The binder covers a mostly helical surface on the ribbon-helix-helix antitoxin of an Enterococcus toxin-antitoxin system: one helix, the loop after it, and parts of the helices that follow. The binder is an antibody Fv. Every structure and binding outcome here comes from computation, and none has been measured.

Target: MNVKQLLVIAEQRKNITNQKLTYAENFLAAGYSAAELLADETFLELERRETQLIAERNAIFYEEVSHN

Starting design: VH: EVQLLESGGGLVQPGGSLRLSCAASGFTLDGYVMNWVRQAPGKGLEWVSSIMNIDGSTYYADSLKGRFTISRDNSKNTLYLQMNSLRAEDTAVYYCARLYKSHYSIWGQGTLVTVSS VL: QSVLTQPPSASGTPGQRVTISCTGTSSHFGKGYGVSWYQQLPGTAPKLLIYGNTERPSGVPNRFSGSKSGTSASLAISGLRSEDFADYYCGTFNLFDLLTVFGGGTRLEIK

Predicted structure:
Amino acid sequence: MNVKQLLVIAEQRKNITNQKLTYAENFLAAGYSAAELLADETFLELERRETQLIAERNAIFYEEVSHN
Amino acid sequence: EVQLLESGGGLVQPGGSLRLSCAASGFTLDGYVMNWVRQAPGKGLEWVSSIMNIDGSTYYADSLKGRFTISRDNSKNTLYLQMNSLRAEDTAVYYCARLYKSHYSIWGQGTLVTVSS
Amino acid sequence: QSVLTQPPSASGTPGQRVTISCTGTSSHFGKGYGVSWYQQLPGTAPKLLIYGNTERPSGVPNRFSGSKSGTSASLAISGLRSEDFADYYCGTFNLFDLLTVFGGGTRLEIK
Repeated sequence: MNVKQLLVIAEQRKNITNQKLTYAENFLAAGYSAAELLADETFLELERRETQLIAERNAIFYEEVSHN
Repeated sequence: EVQLLESGGGLVQPGGSLRLSCAASGFTLDGYVMNWVRQAPGKGLEWVSSIMNIDGSTYYADSLKGRFTISRDNSKNTLYLQMNSLRAEDTAVYYCARLYKSHYSIWGQGTLVTVSS
Repeated sequence: QSVLTQPPSASGTPGQRVTISCTGTSSHFGKGYGVSWYQQLPGTAPKLLIYGNTERPSGVPNRFSGSKSGTSASLAISGLRSEDFADYYCGTFNLFDLLTVFGGGTRLEIK
């Protein structure tokens, strides 16, 4: 049972999502455009990390189902 | 012409208070993140405080320990820095500066604050 | 306090090229952070020279150039002139916590 791994991933996802939203709000407030945000390397990296964590969670669920 | 003009500096005793002003002309203050930056005699630049253009949120250097307050009056197009509990280490030239896209494109001439008995 | 490291001084002769370094940590040079450079002539306010690592604002001569690699940035000044005697500061603005950090400054002397 990989419950400990799922809890670690959940905390990492929460942290990454919070960082992404804070960064986006600050980016726009500093005078950049929304189009600039969607092309920004730092914002895109945060989105990629978020997606990766979802994939890691899903892989654990697949392993769990297959083992049973 | 885009200008920033600081005023309100002077000699003050330790523990005293002072309010600095920065009058902006040639642009509307609330369209930009505005900042105070200080420079002690013979030393480098130190960021002091920012006020955000959109929501008016304020941010301060940790070294200030809650003694300073940045504010703005949009009707007068003027930025302020209220400085309380002044210490000798607060002696510096204080600049106001306009931030745009992570850099300071416009600076005032500075106003000198001297904290001494 | 400064968290960006610059040499305290630099020197050159007229016509030479000099570089001034600015070194930080990954938390100050991460993706999405631009380095800016400021010139402060004696007795004057700072003036923007370079923003976004490499960009020159209108009115800044092309003999000033900026670069960034990893956790280090450089200001290069070619064709040194006597009027380049000044203090030079790097700076970054952190979009995660809205903090500004400056380098300690470099006094450039023209000999």

Binder residues carry the prefix H: (heavy chain) or L: (light chain), and target residues carry none. Numbering is sequential along each chain, not by an antibody scheme.

At the start, CDR-L3 lies against Y23, N26, F27, T42 and L46. CDR-H2 touches A29, while CDR-H3 meets A30, G31, Y32 and E36. Each mutant is made from the incumbent, the best design so far, and compared with it.

## Mutant 1

Problem: What happens with K to V at position H:101, in CDR-H3?

Solution: Computed binding goes down sharply. The lysine forms a salt bridge with E36, packs against G31 and Y32, and makes backbone hydrogen bonds to A30 and Y32. With valine, no reliable complex emerges. A short, neutral side chain cannot pair with E36, which may be why.

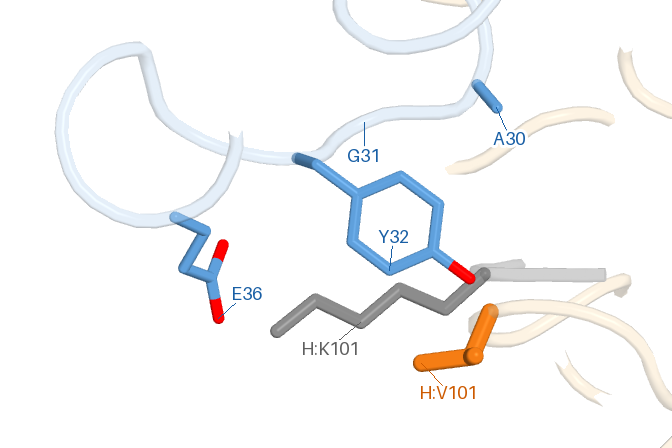
K to V at position H:101 near A30, G31, Y32 and E36, with the old side chain gray, the new one orange and target residues blue. In every panel, a dashed line is a polar contact in that particular model; a bond that most other predictions lack is treated as absent in the text.

## Mutant 2

Problem: How does K to F at position H:101 fare?

Solution: It is predicted to be very damaging, and the model cannot place the binder with confidence. A ring offers more packing surface than valine but still no charge, so bulk apparently cannot replace the salt bridge.

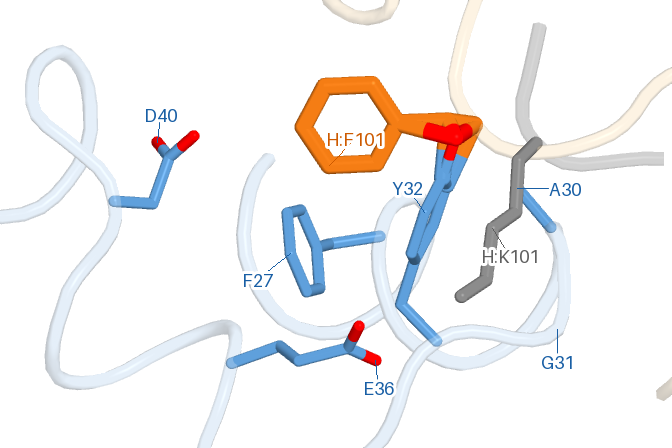
K to F at position H:101, with F27, A30, G31, Y32, E36 and D40.

## Mutant 3

Problem: What follows from N to F at position H:53, Y to I at position H:100 and K to R at position L:31?

Solution: Computed binding falls steeply. In the incumbent, H:N53 grazes A29, H:Y100 rests on G31, and L:K31 has no lasting contact. The mutant has no dependable pose, and these sparse contacts do not reveal which change is responsible.

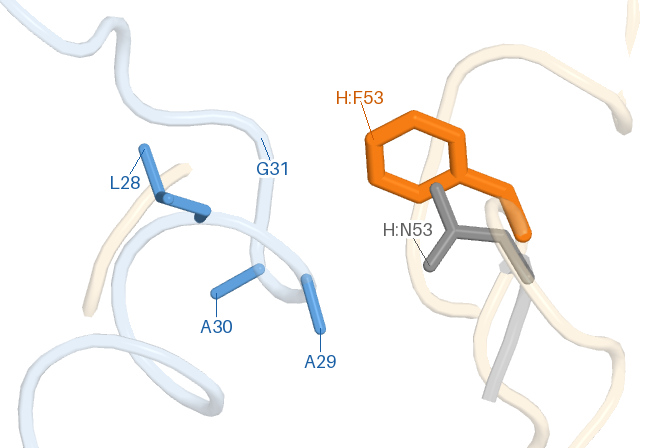
N to F at position H:53, beside L28, A29, A30 and G31.

## Mutant 4

Problem: What does L to F at position L:98, in CDR-L3, do?

Solution: Computed binding goes down. Leucine packs against N26, whereas phenylalanine leaves the docking uncertain. Both are hydrophobic, so the rigid ring may be the wrong shape for this spot.

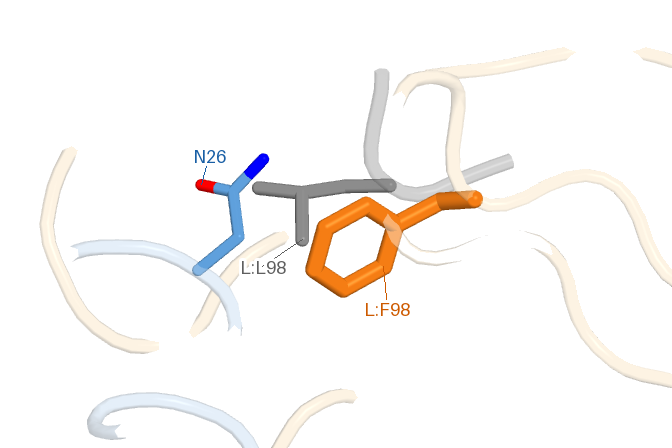
L to F at position L:98, next to N26.

## Mutant 5

Problem: And F to L at position L:96, in the same loop?

Solution: The change is predicted to be severely damaging. Phenylalanine spans Y23, T42 and L46, bridging two helices, and leucine gives no trustworthy pose. This patch probably needs the breadth of an aromatic ring.

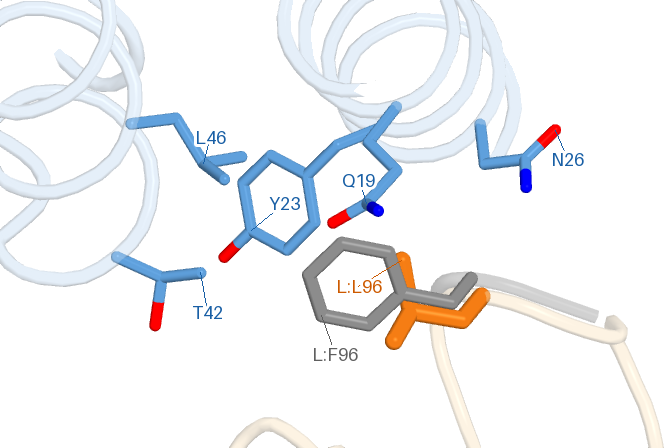
F to L at position L:96, among Q19, Y23, N26, T42 and L46.

## Mutant 6

Problem: What comes of M to L at position H:52, K to R at position H:101 and L to F at position L:95?

Solution: Computed binding goes up, and this mutant becomes the incumbent, carrying all three changes forward. H:L52 packs against E25 and A29, where methionine only brushed A29. H:R101 keeps the E36 salt bridge, the A30 backbone bond and the packing on G31 and Y32, though it loses the backbone bond to Y32.

L:F95 retains leucine's packing on Y23, N26 and F27 and its backbone bond to N26, and it also reaches A30 and Y32. Fuller packing with the charge preserved is a plausible explanation, but no single change can be credited.

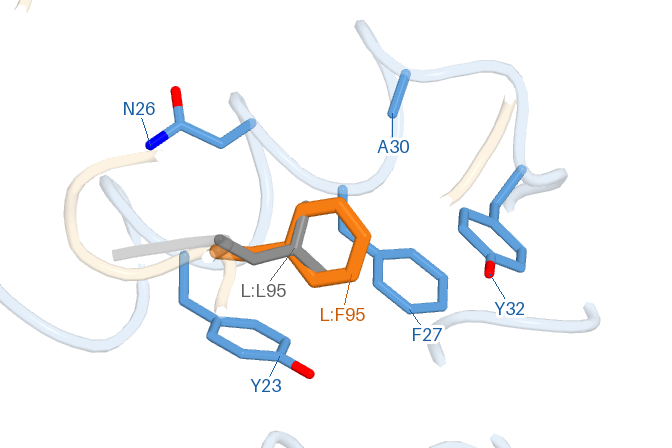
L to F at position L:95, with Y23, N26, F27, A30 and Y32.

## Mutant 7

Problem: How do S to K at position H:57, R to F at position H:101 and F to L at position L:95 combine?

Solution: Computed binding drops a long way, and no convincing pose remains. H:S57 has no regular target contact. The likelier causes are the loss of the charge facing E36, as in mutant 2, and of the ring that reaches A30 and Y32.

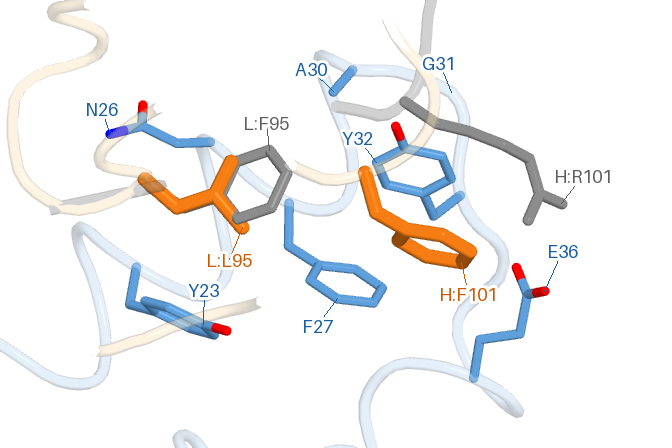
F to L at position L:95 and R to F at position H:101, near Y23, F27, A30, Y32 and E36.

## Mutant 8

Problem: What about L to M at position H:99, R to N at position H:101 and F to L at position L:96?

Solution: The set is predicted to be highly damaging, with the binder's placement unresolved. H:L99 only skims A30. Asparagine is polar but cannot form the E36 salt bridge, and leucine repeats mutant 5, removing a ring that now also touches Q19. Either could suffice.

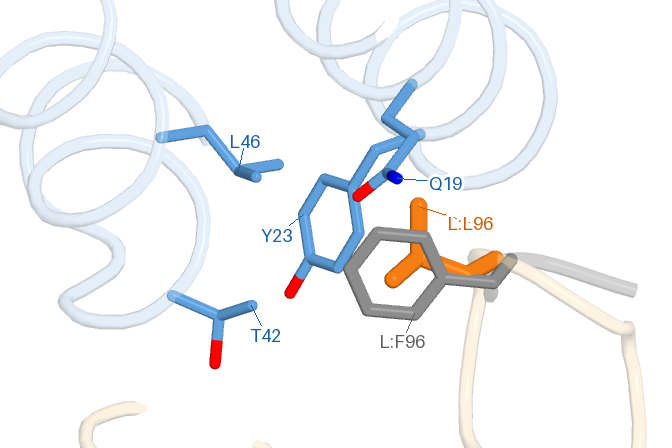
F to L at position L:96, with Q19, Y23, T42 and L46.

## Mutant 9

Problem: What results from S to D at position H:102, F to D at position L:95 and F to N at position L:96?

Solution: Computed binding goes far down, leaving no credible complex. Both rings around Y23 give way to small polar groups, presumably poor partners for a largely hydrophobic patch. H:S102 only lightly touches Y32, and an aspartate there adds negative charge against an already acidic target.

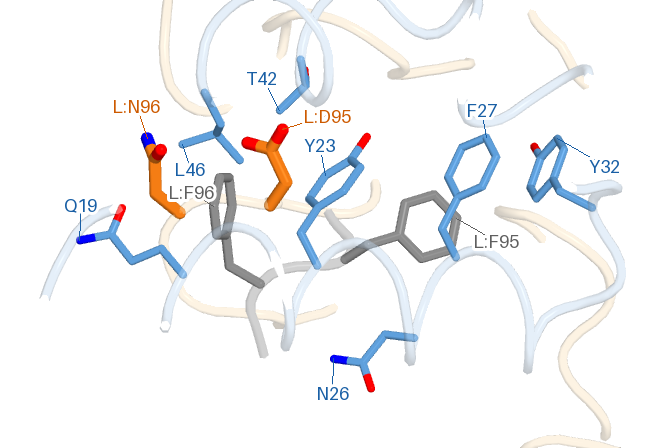
F to D at position L:95 and F to N at position L:96, overlaid on the incumbent's pose near Y23, F27, Y32 and L46.

## Mutant 10

Problem: What is the effect of S to D at position H:102, K to R at position L:31 and F to H at position L:95?

Solution: A large fall in computed binding follows, with no settled pose. In this incumbent L:K31 forms a salt bridge with E41, which arginine could in principle keep. Histidine is smaller and more polar than phenylalanine and may suit F27 and Y32 less well, but the aspartate could also be responsible.

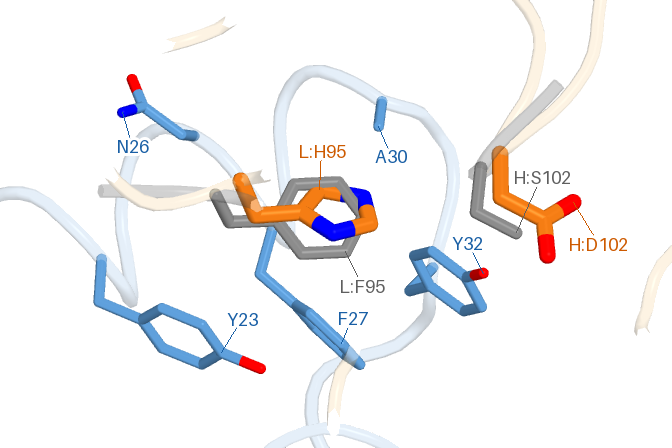
F to H at position L:95 and S to D at position H:102, with Y23, N26, F27, A30 and Y32.

## Mutant 11

Problem: Where do Y to F at position H:59, S to K at position H:102 and F to M at position L:95 lead?

Solution: Together they are predicted to be strongly damaging, and the docking is unreliable. H:Y59 hydrogen-bonds to N26, and phenylalanine lacks its hydroxyl. Methionine gives up the flat face of L:F95, while lysine adds bulk near Y32. Their effects cannot be separated.

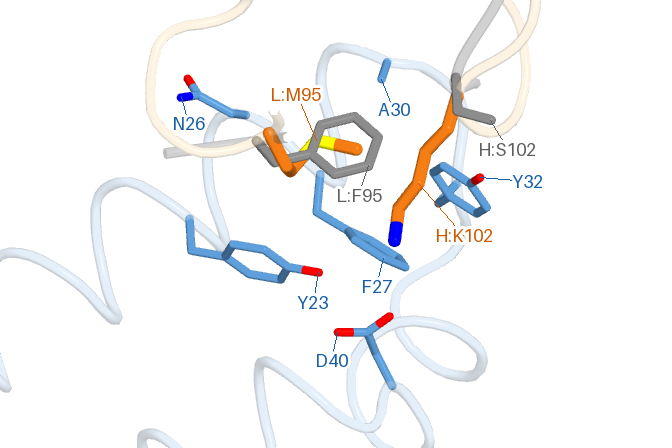
F to M at position L:95 and S to K at position H:102, near Y23, F27, Y32 and D40.

## Mutant 12

Problem: How does CDR-L3 respond to F to M at position L:95, F to V at position L:96 and L to P at position L:98?

Solution: Computed binding declines heavily, and no clear pose is found. The loop stays hydrophobic but loses both rings around Y23, and proline, replacing the leucine on N26, may distort its backbone. Hydrophobicity alone seems insufficient.

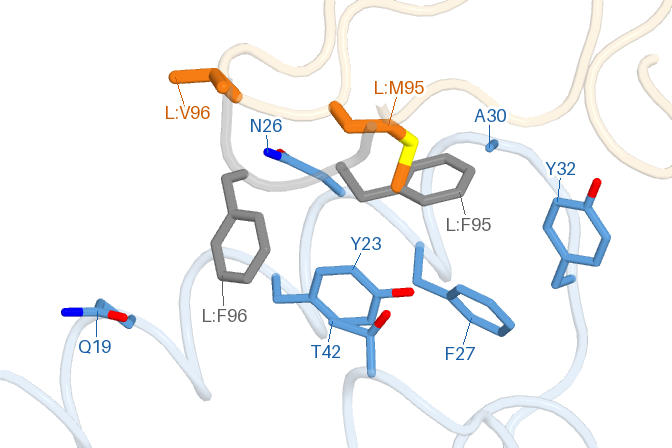
F to M at position L:95 and F to V at position L:96, with Y23, F27, Y32 and T42.

## Mutant 13

Problem: What happens with V to F at position H:33, in CDR-H1, Y to N at position H:59 and R to I at position H:101?

Solution: Computed binding goes down, and the binder shifts. H:F33 packs on A30 where valine met A29, and H:N59 loses tyrosine's bond to N26. H:I101 packs against Y32 and makes a backbone bond to it, but the E36 salt bridge and A30 bond disappear.

Elsewhere, H:I54 gains G31, H:L99 and H:Y100 gain Y32, H:N53 leaves A29, and H:D55 escapes the like charge of E25. These new contacts apparently do not repay the lost polar ones.

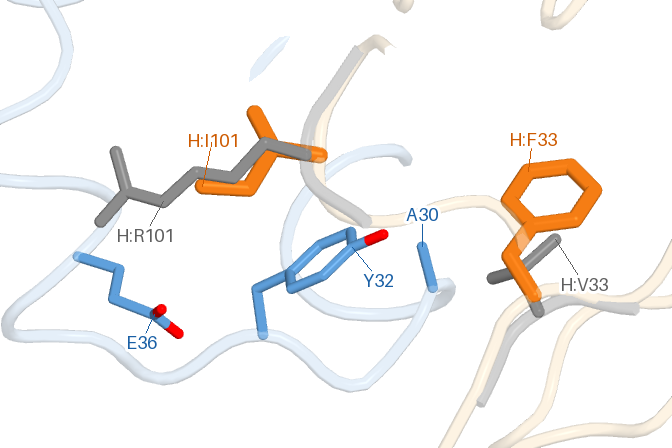
R to I at position H:101 and V to F at position H:33 near A30, Y32 and E36, with the incumbent overlaid on the mutant's pose.

## Mutant 14

Problem: What does I to L at position H:54, in CDR-H2, bring?

Solution: It is predicted to be damaging. Both isomers pack against A29, so the contacts do not explain the loss. Isoleucine's branch close to the backbone may better support the loop's shape.

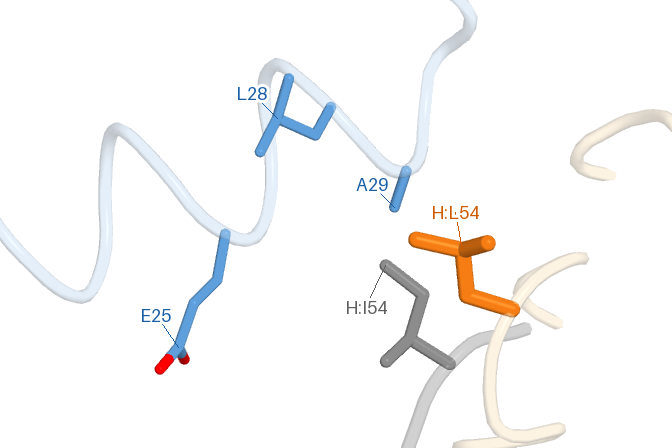
I to L at position H:54, beside E25, L28 and A29.

## Mutant 15

Problem: How do N to S at position H:53, R to F at position H:101 and F to Q at position L:95 fare?

Solution: Computed binding sinks substantially, without a believable pose. H:N53 packs on A29 and hydrogen-bonds to its backbone, which serine may be too short to do. The mutant also loses the charge facing E36 and the ring against F27 and Y32, so several causes are plausible.

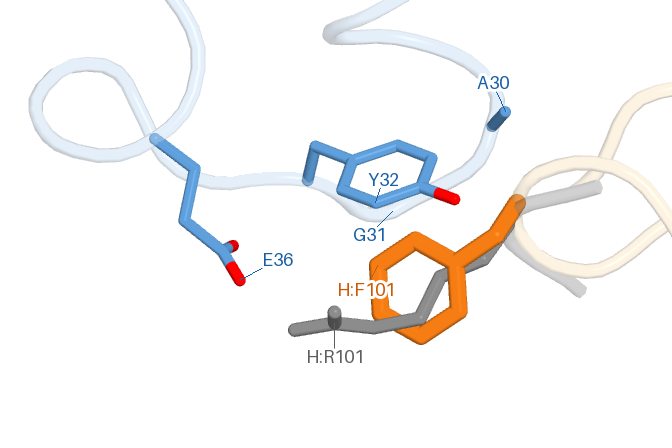
R to F at position H:101, overlaid on the incumbent's pose near A30, G31, Y32 and E36.

## Mutant 16

Problem: What follows from L to M at position L:98?

Solution: The change is predicted to be advantageous, and the mutant becomes the incumbent. Methionine packs against N26 just as leucine does, and H:N53 loses its packing on A29, so contacts do not account for the gain. A flexible, unbranched chain may fit better than either leucine or the ring of mutant 4.

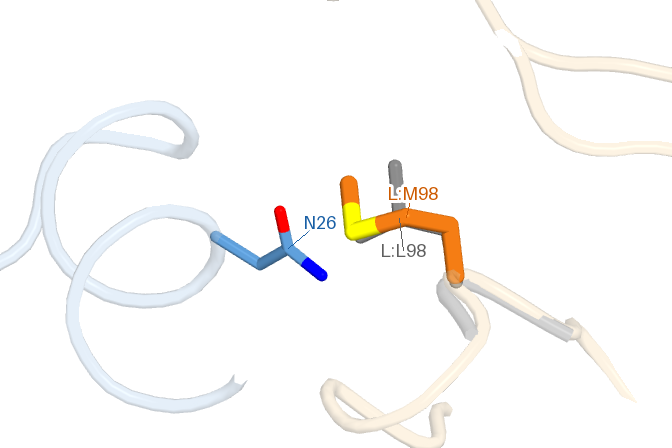
L to M at position L:98, next to N26.

## What this target wants

The best design is mutant 16, which differs from the start by H:L52, H:R101, L:F95 and L:M98. Its computed binding is far above that of the start, and its interface is modelled with moderate confidence.

Final design: VH: EVQLLESGGGLVQPGGSLRLSCAASGFTLDGYVMNWVRQAPGKGLEWVSSILNIDGSTYYADSLKGRFTISRDNSKNTLYLQMNSLRAEDTAVYYCARLYRSHYSIWGQGTLVTVSS VL: QSVLTQPPSASGTPGQRVTISCTGTSSHFGKGYGVSWYQQLPGTAPKLLIYGNTERPSGVPNRFSGSKSGTSASLAISGLRSEDFADYYCGTFNFFDMLTVFGGGTRLEIK

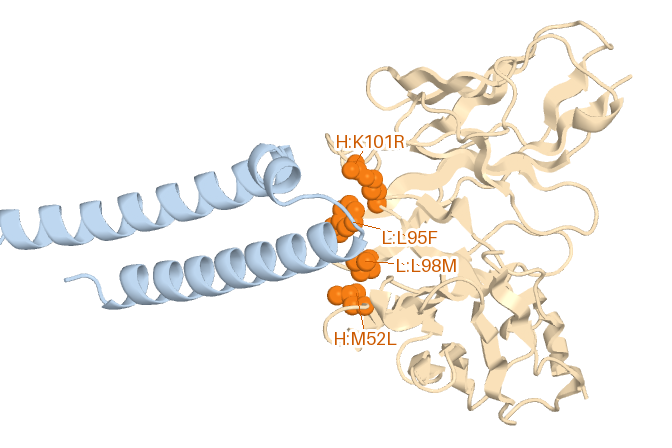
The whole final complex, with the target pale blue, the binder pale orange and the side chains that differ from the start as orange spheres.

The predictions favor a long, positive side chain at H:101, facing E36 while its backbone bonds to A30. They also favor phenylalanine at L:96, across Q19, Y23, T42 and L46. The best design has a second ring at L:95, covering Y23, N26, F27, A30 and Y32, although that change is never tested alone.

Around this core, the predictions prefer methionine at L:98 against N26 and isoleucine at H:54 against A29. H:L52 on E25 and A29, the hydrogen bonds from H:Y59 to N26 and H:S102 to Y32, and the salt bridge from L:K31 to E41 accompany the best result, with their individual worth unknown.

The predictions argue against a neutral residue at H:101, leucine at L:96 or H:54, and phenylalanine at L:98. On the weaker evidence of combined changes, they also discourage polar residues at L:95 and L:96 and a charge at H:102.